Q: The target is a protein containing a HicB-like antitoxin domain, and its sequence, possibly just one domain, is: MQFNIIIEKDEDGWFVASVPALPGCHTQAQGMDDLLERIHEAIELYIDVQGVPSSDMVRSFVGVQIIDVETS

The starting design is a 90-residue minibinder: PSARELAREVLEAIAKGESASVVAELLSRIEGMPEEYEDAMEFFVENRKRFEKALEGDPEMRRKFRILLDSGDPKYFITAFRKLMERKAQ

Predicted structure:
């Protein structure tokens, strides 16, 4: 089963990974290889405890777009 | 210290068998804590011996505990770890 993950960098330079289909499933690491290992383990644990997500929570990947918007 | 560093300190304190008051003090240092995180701290304190027993000599359970702490979601942590402890008791 495939999951989309989002990898971002926080203000301290740590990589942070989250899983859109699995609310609350995220982890962080200082290196990318470590992060990928940790998020894989976190996904496995999440499914073990919470069960497989419903099909409408799992979406096919198309792409990522960064959009600037004005905020007040 | 960041929430990541504090979560690591909590994990280390639990793994060392530190007193409930030491663990609670470390948990209280997490700034910006919502009220639901206080419930997680109470759960930790009330069930400390069960946590220590579940983690004792079980490196896989220790790893799962660490993953749950890294999530930063106290409601998920309580629910998940309770289920893991119930499975181990079988």
């Amino acid at each position: 089963m495939q999951f989309n993950i989002i990898i971002e960098k926080d203000e301290d330079g740590w990589f942070v990974a989250s899983v859109p289909a699995l609310p609350g499933c995220h982890t962080q690491a200082q290196g990318m290889d470590d992060l990928l290992e940790r998020i894989h383990e976190a996904i496995e644990l999440y499914i073990d405890v919470q069960g497989v997500p419903s099909s409408d929570m799992v979406r096919s990947f198309v792409g990522v777009q960064i959009i600037d918007v004005e905020t007040s | 210290p960041s929430a990541r560093e504090l979560a690591r300190e909590v994990l280390e304190a639990i793994a060392k068998g530190e007193s409930a008051s030491v663990v609670a003090e470390l948990l209280s240092r997490i700034e910006g804590m919502p009220e639901e995180y206080e419930d997680a701290m109470e759960f930790f304190v009330e069930n400390r011996k069960r946590f220590e027993k579940a983690l004792e000599g079980d490196p896989e359970m220790r790893r799962k505990f660490r993953i749950l702490l890294d999530s930063g979601d106290p409601k998920y942590f309580i629910t998940a770890f309770r289920k893991l402890m119930e499975r181990k008791a079988q």

Where is the site?

A: Mainly on a target helix, where nonpolar Ala42, Leu45 and Val49 lie among charged Arg38, Glu41 and Asp48, beside a strand carrying His26. Binder helices 4 and 5 cover it. All structures and outcomes here are computed, not measured.

Q: The first round changes the binder's arginine 8 to glycine and leucine 84 to methionine. What happens?

A: Arg8, in helix 1, has no regular partner; Leu84, in helix 5, rests on target Val49. Predicted affinity decreases, and no reliable pose emerges. Glycine may loosen its helix, or methionine may fit less well.

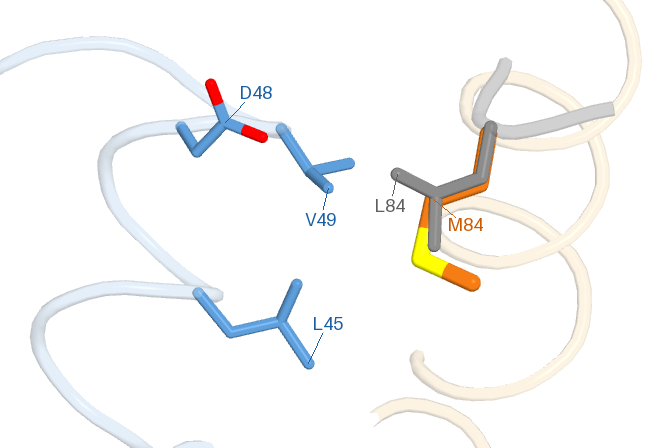
Leucine 84 to methionine, with the old side chain gray, the new one orange, and target Leu45, Asp48 and Val49 blue. Here and below, any dashes link polar atoms that lie close in one sampled model; only those that persist from model to model count as bonds in the text.

Q: What about arginine 4 to isoleucine with aspartate 70 to threonine?

A: Arg4, in helix 1, makes no lasting contact, while Asp70, in helix 4, forms a salt bridge with target Arg38. The pair is inferior by the score. Its placement is uncertain, and neither substitution can be singled out.

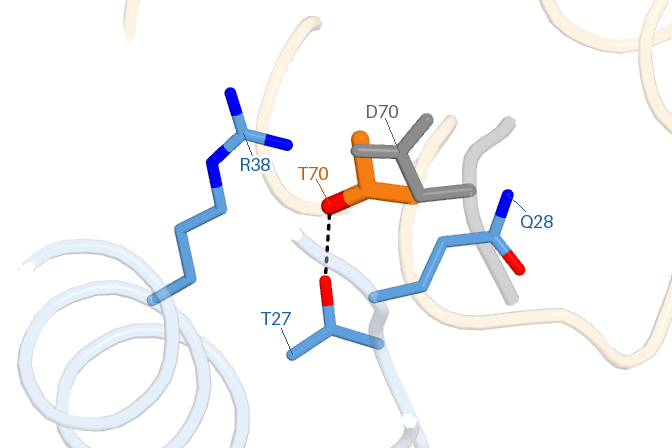
Aspartate 70 to threonine beside target Thr27, Gln28 and Arg38.

Q: And isoleucine 67 to glutamate?

A: Ile67, in helix 4, lies against target Glu41, Ala42 and Leu45. The substitution is predicted to destabilize the complex. The pose is unresolved, but a negative charge probably suits neither the nonpolar patch nor Glu41.

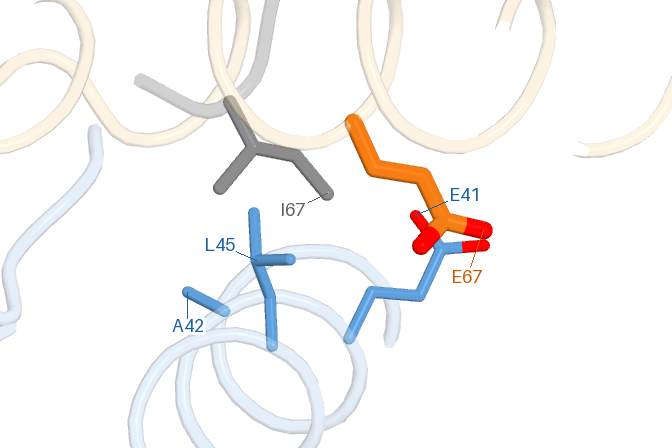
Isoleucine 67 to glutamate, overlaid on the earlier pose, with target Glu41, Ala42 and Leu45.

Q: Lysine 83 to arginine and arginine 87 to glutamate?

A: In helix 5, Lys83 touches target Val49, and Arg87 holds target Asp48 through a salt bridge and a backbone hydrogen bond. Predicted affinity decreases. Without a dependable pose, repulsion between Glu87 and Asp48 is only a likely explanation.

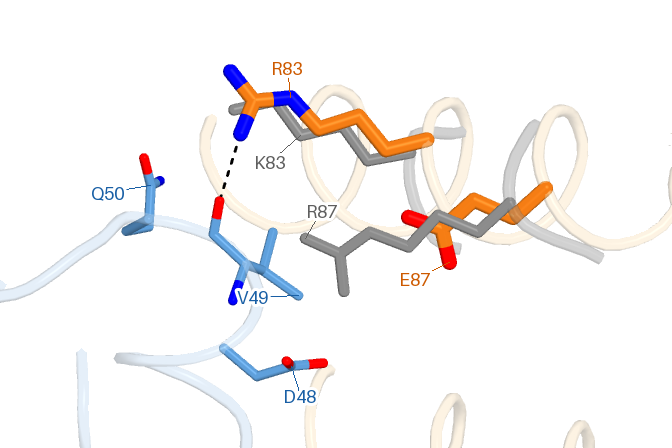
Lysine 83 to arginine and arginine 87 to glutamate near target Asp48, Val49 and Gln50.

Q: How does arginine 29 to lysine fare?

A: Arg29, in helix 2, has no consistent contact with the target. The variant is superior by the score and becomes the incumbent, the design that further substitutions build on. Lys29 has no partner either, so contacts don't explain the gain.

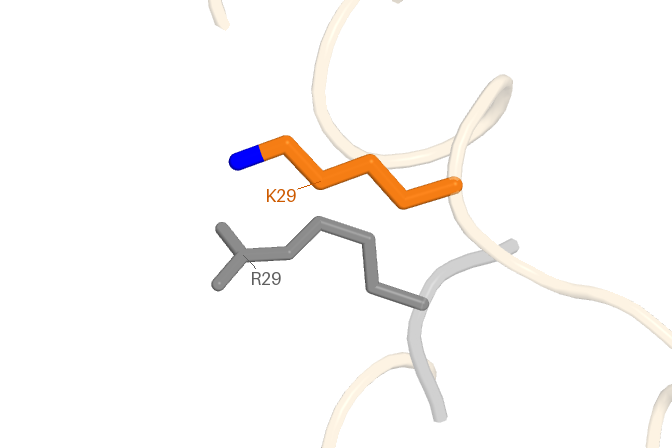
Arginine 29 to lysine, with the old binder overlaid on the new pose and no target residue nearby.

Q: Aspartate 70 to tryptophan, serine 71 to glycine and leucine 84 to proline?

A: Asp70 pairs with target Arg38, Ser71 in helix 4 makes a backbone hydrogen bond to target His26, and Leu84 meets target Val49. Predicted affinity decreases sharply, leaving no trustworthy pose. Proline may break helix 5, though bulky tryptophan or flexible glycine could also contribute.

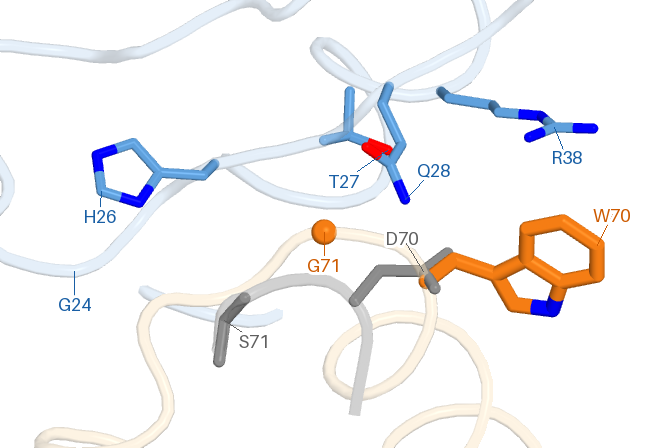
Aspartate 70 to tryptophan and serine 71 to glycine near target Gly24, His26, Thr27, Gln28 and Arg38.

Q: What of aspartate 70 to leucine with threonine 79 to glutamate?

A: Asp70 has its bridge to target Arg38; Thr79, in helix 5, grazes target Gln50. Predicted affinity increases, giving a new incumbent. Leu70 leans on Arg38 and makes a backbone hydrogen bond to target Gln28, while Glu79 still only grazes Gln50. Binder Arg4 gains a salt bridge to target Asp12, and binder Arg8 pairs with target Asp10 and touches Trp14, although Lys83 loses a hydrogen bond to the target's Val49 backbone. Engaging helix 1 may account for the gain.

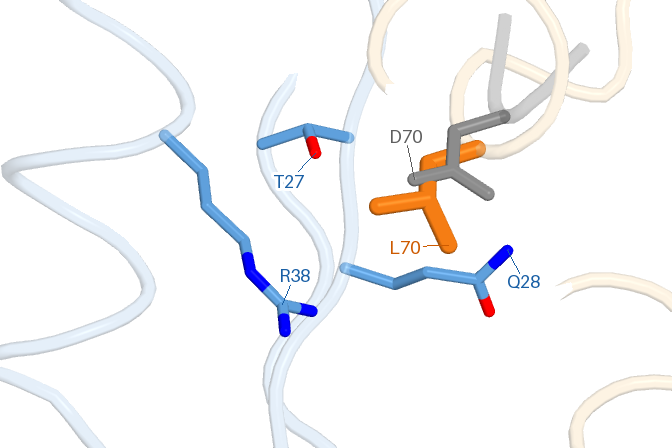
Aspartate 70 to leucine beside target Thr27, Gln28 and Arg38.

Q: Leucine 68 to arginine and lysine 83 to arginine?

A: Leu68, in helix 4, covers target Leu45; Lys83 touches target Val49 and hydrogen-bonds to Gln50. This variant is far inferior by the score and cannot be placed reliably. Burying a charge against Leu45 is a plausible cause, though Arg83 may share the blame.

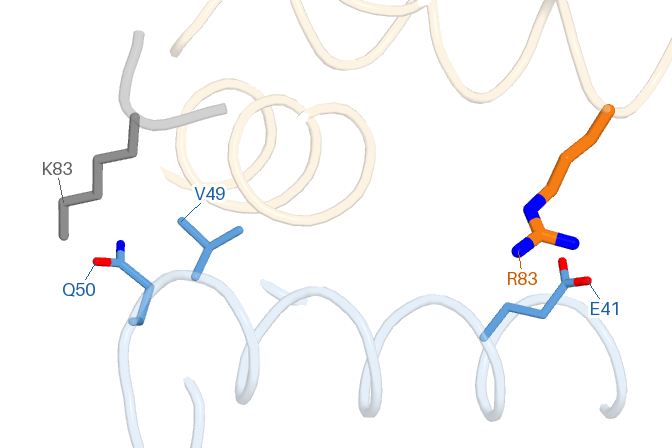
Lysine 83 to arginine, overlaid on the earlier pose, with target Glu41, Val49 and Gln50.

Q: The next round takes arginine 66 to serine and glutamate 79 to aspartate. What follows?

A: Arg66, in helix 4, bridges to target Glu41 while sitting near the like charge of Arg38; Glu79 brushes target Gln50. The pair is predicted to destabilize the complex greatly. The geometry is unclear, but losing the bridge may outweigh any relief from repulsion.

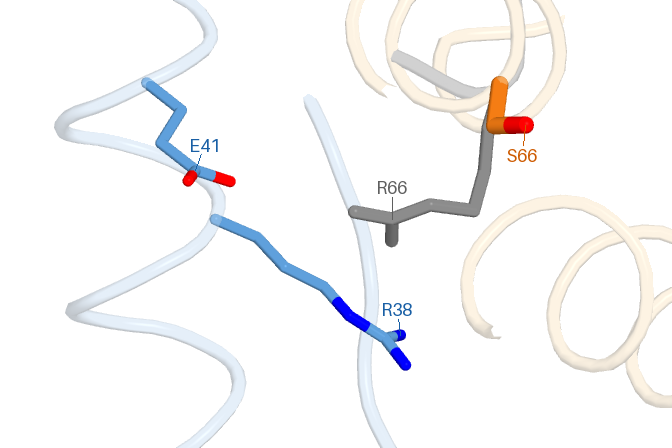
Arginine 66 to serine near target Arg38 and Glu41.

Q: Arginine 50 to glutamate and glycine 72 to asparagine?

A: Neither binder Arg50, in helix 3, nor Gly72, in a loop, keeps contact with the target. The pair is predicted to stabilize the complex, and both join the incumbent. The new residues also lack partners, so contacts offer no explanation.

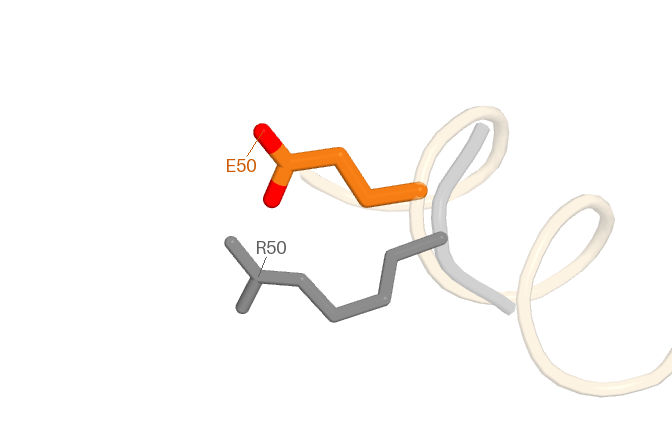
Arginine 50 to glutamate, with no target residue close enough to draw.

Q: What about leucine 68 to alanine with arginine 87 to glutamine?

A: Leu68 sits on target Leu45, and Arg87 pairs with target Asp48. Predicted affinity decreases steeply, and no convincing pose remains. Alanine offers less nonpolar surface and glutamine cannot form a salt bridge, so either could be responsible.

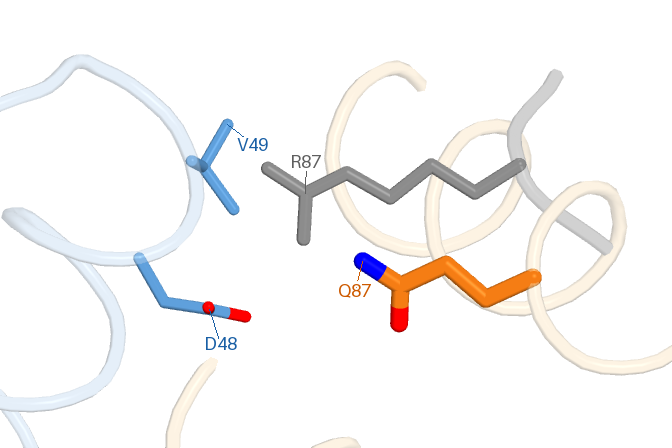
Arginine 87 to glutamine beside target Asp48 and Val49.

Q: Arginine 8 to leucine, leucine 70 to isoleucine and alanine 80 to arginine?

A: Arg8 now engages target Asp10, Trp14 and Gln28. Leu70 only skims target His26, Thr27, Gln28 and Arg38, and Ala80, in helix 5, fits against target Val49. The result is far inferior by the score, with an uncertain pose. Arg80 may crowd Val49, and Leu8 cannot keep arginine's polar contacts.

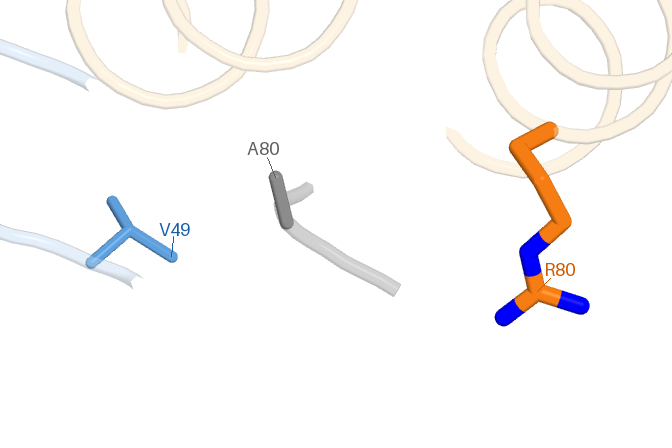
Alanine 80 to arginine, overlaid on the earlier pose, with target Val49.

Q: And leucine 70 to aspartate alone?

A: Leu70 lightly touches the target's strand and Arg38. With the reversal, predicted affinity decreases. Asp70 restores the Arg38 bridge and makes a backbone hydrogen bond to target Gln28, but binder Arg4, Glu5 and Arg8 lose contacts with target Glu11, Asp12 and Asp10, respectively. Those losses may outweigh the bridge.

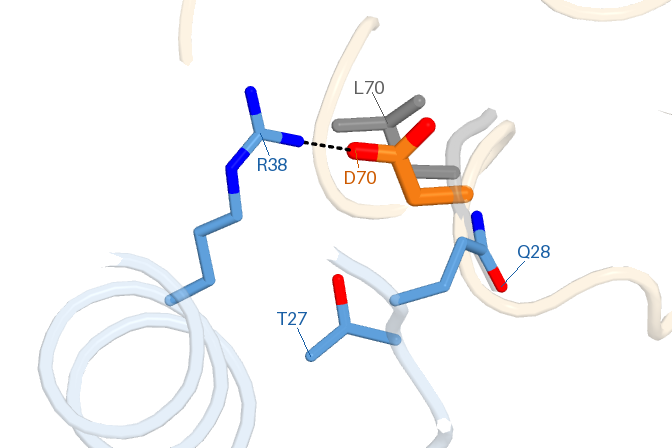
Leucine 70 to aspartate beside target Thr27, Gln28 and Arg38.

Q: Isoleucine 67 to valine and serine 71 to threonine?

A: Ile67 contacts target Glu41, Ala42 and Leu45; Ser71 has its backbone bond to target His26. Predicted affinity decreases greatly. Val67 keeps the same partners, but Thr71 merely brushes target Gly24 and His26. Binder Tyr76 loses contact with Gly24, while binder Arg66 gains a bridge to Glu41. Branched threonine may disturb the fit, or smaller valine may pack less fully.

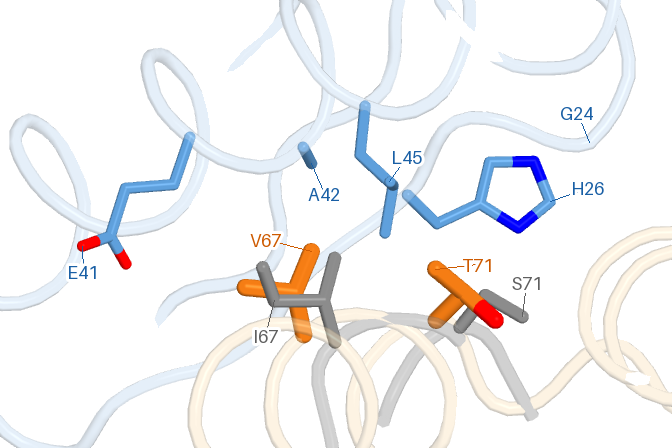
Isoleucine 67 to valine and serine 71 to threonine near target Gly24, His26, Glu41, Ala42 and Leu45.

Q: How about glycine 32 to glutamate, leucine 70 to aspartate and aspartate 73 to serine?

A: Gly32, in helix 2, has no regular partner. Leu70 skims the target's strand and Arg38, and the loop residue Asp73 grazes target Gly24 and His26. The trio is superior by the score and becomes the incumbent. Ser73 nestles against Gly24, hydrogen-bonding to its backbone and to His26. Asp70 bonds to target Gln28 and Arg38, while binder Ser2, Arg4 and Glu5 lose contacts with target Glu11 and Asp12. Since Asp70 alone is unfavorable and Glu32 finds no partner, Ser73 is the likeliest contributor, though Glu32 could steady its helix.

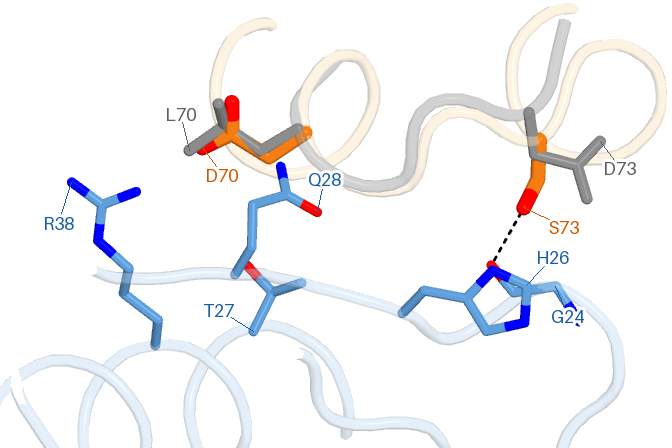
Leucine 70 to aspartate and aspartate 73 to serine near target Gly24, His26, Thr27, Gln28 and Arg38.

Q: Lysine 16 to serine and serine 21 to glutamate?

A: These residues, in helices 1 and 2, make no persistent target contact. Predicted affinity is about the same, so the incumbent stays. Their replacements make none either, which probably explains the indifference.

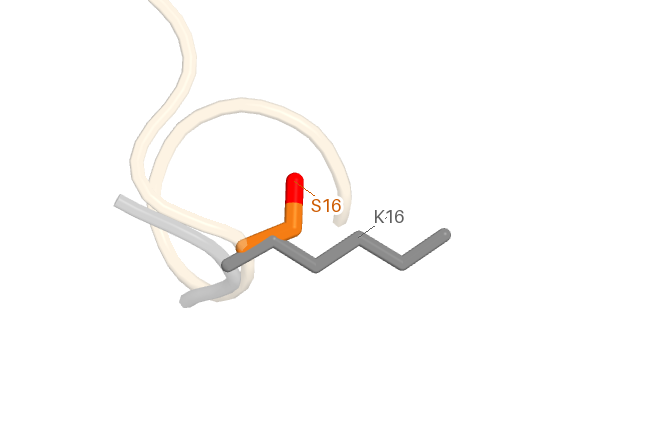
Lysine 16 to serine, with no target residue nearby.

Q: What does isoleucine 67 to asparagine do?

A: Ile67 now rests on target Ala42 and Leu45. The substitution is predicted to destabilize the complex. Asn67 reaches both residues too, which suggests that proximity is not enough: a polar amide is a poor match for this nonpolar patch.

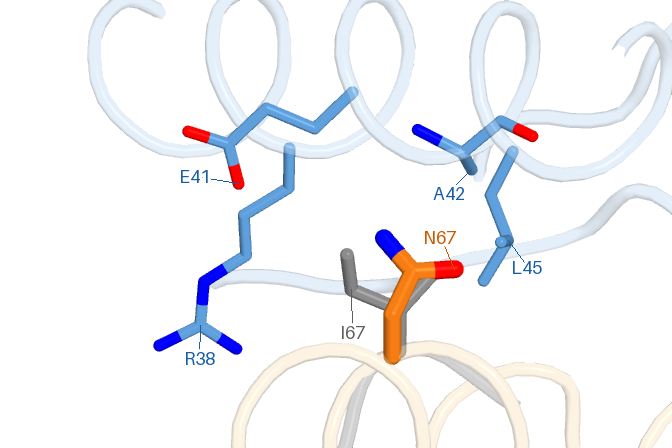
Isoleucine 67 to asparagine near target Arg38, Glu41, Ala42 and Leu45.

Q: Alanine 80 to glycine and lysine 83 to histidine?

A: Both residues lie against target Val49, and Lys83 hydrogen-bonds to target Gln50. The variant is far inferior by the score. Gly80 hardly reaches Val49; His83 keeps that contact but bonds to target Asp48 instead of Gln50. Binder Asp70 trades target Gln28 and Arg38 for His26, Ser73 loses its bond to target Gly24, and Arg63 engages target Glu41. Looser packing around Val49 may shift the whole interface.

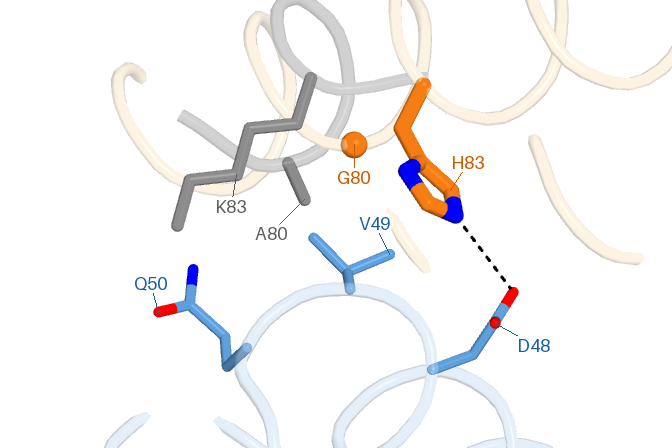
Alanine 80 to glycine and lysine 83 to histidine beside target Asp48, Val49 and Gln50.

Q: Lysine 16 to serine with methionine 33 to tyrosine?

A: Neither Lys16 nor the loop residue Met33 stays in touch with the target. The variant is roughly level by the score and is not kept. The new residues also lack partners. Binder Asp70 shifts from target Gln28 to His26 and Thr27, while Ser71 and Ser73 lose bonds to target His26 and Gly24, respectively. These changes may cancel out.

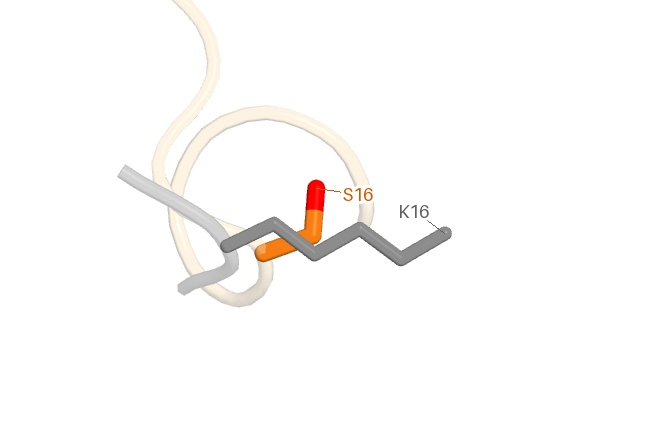
Lysine 16 to serine, with no target residue within drawing range.

Q: Which design is best overall?

A: The incumbent from round 15, which is far superior to the start by the score. It carries arginine 29 to lysine, glycine 32 to glutamate, arginine 50 to glutamate, glycine 72 to asparagine, aspartate 73 to serine and threonine 79 to glutamate, with aspartate restored at position 70. Its interface is predicted with confidence, and its sequence is: PSARELAREVLEAIAKGESASVVAELLSKIEEMPEEYEDAMEFFVENRKEFEKALEGDPEMRRKFRILLDSNSPKYFIEAFRKLMERKAQ

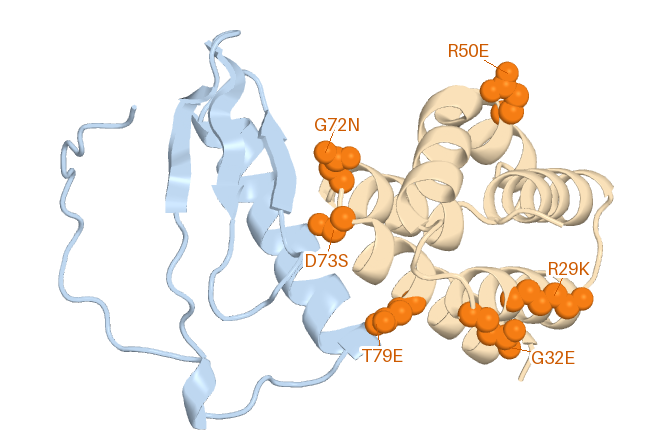
The whole final complex, with the target pale blue, the binder pale orange and side chains that differ from the start as orange spheres.

Q: What does this target want from a binder?

A: The predictions favor nonpolar cover for the target helix: binder Ile67 on Ala42 and Leu45, Leu68 and the stem of Lys64 on Leu45, and small Ala80 with Leu84 around Val49. The evidence is clearest at position 67, where a charged and a polar replacement each lower predicted affinity alone.

Around that core, they favor matched polar partners: Arg87 for target Asp48, Lys83 for target Gln50, and small Ser71 and Ser73 by target His26 and Gly24. Aromatic Tyr76 lies against target Gly24, Tyr46 and Gln50. Binder position 70 is less settled: the best design pairs aspartate with target Arg38, yet leucine is superior in the only isolated comparison.

They disfavor charge or lost bulk in the core, an acid facing target Asp48, and proline or glycine in helix 5, although most of those warnings come from combined substitutions whose separate effects are unknown.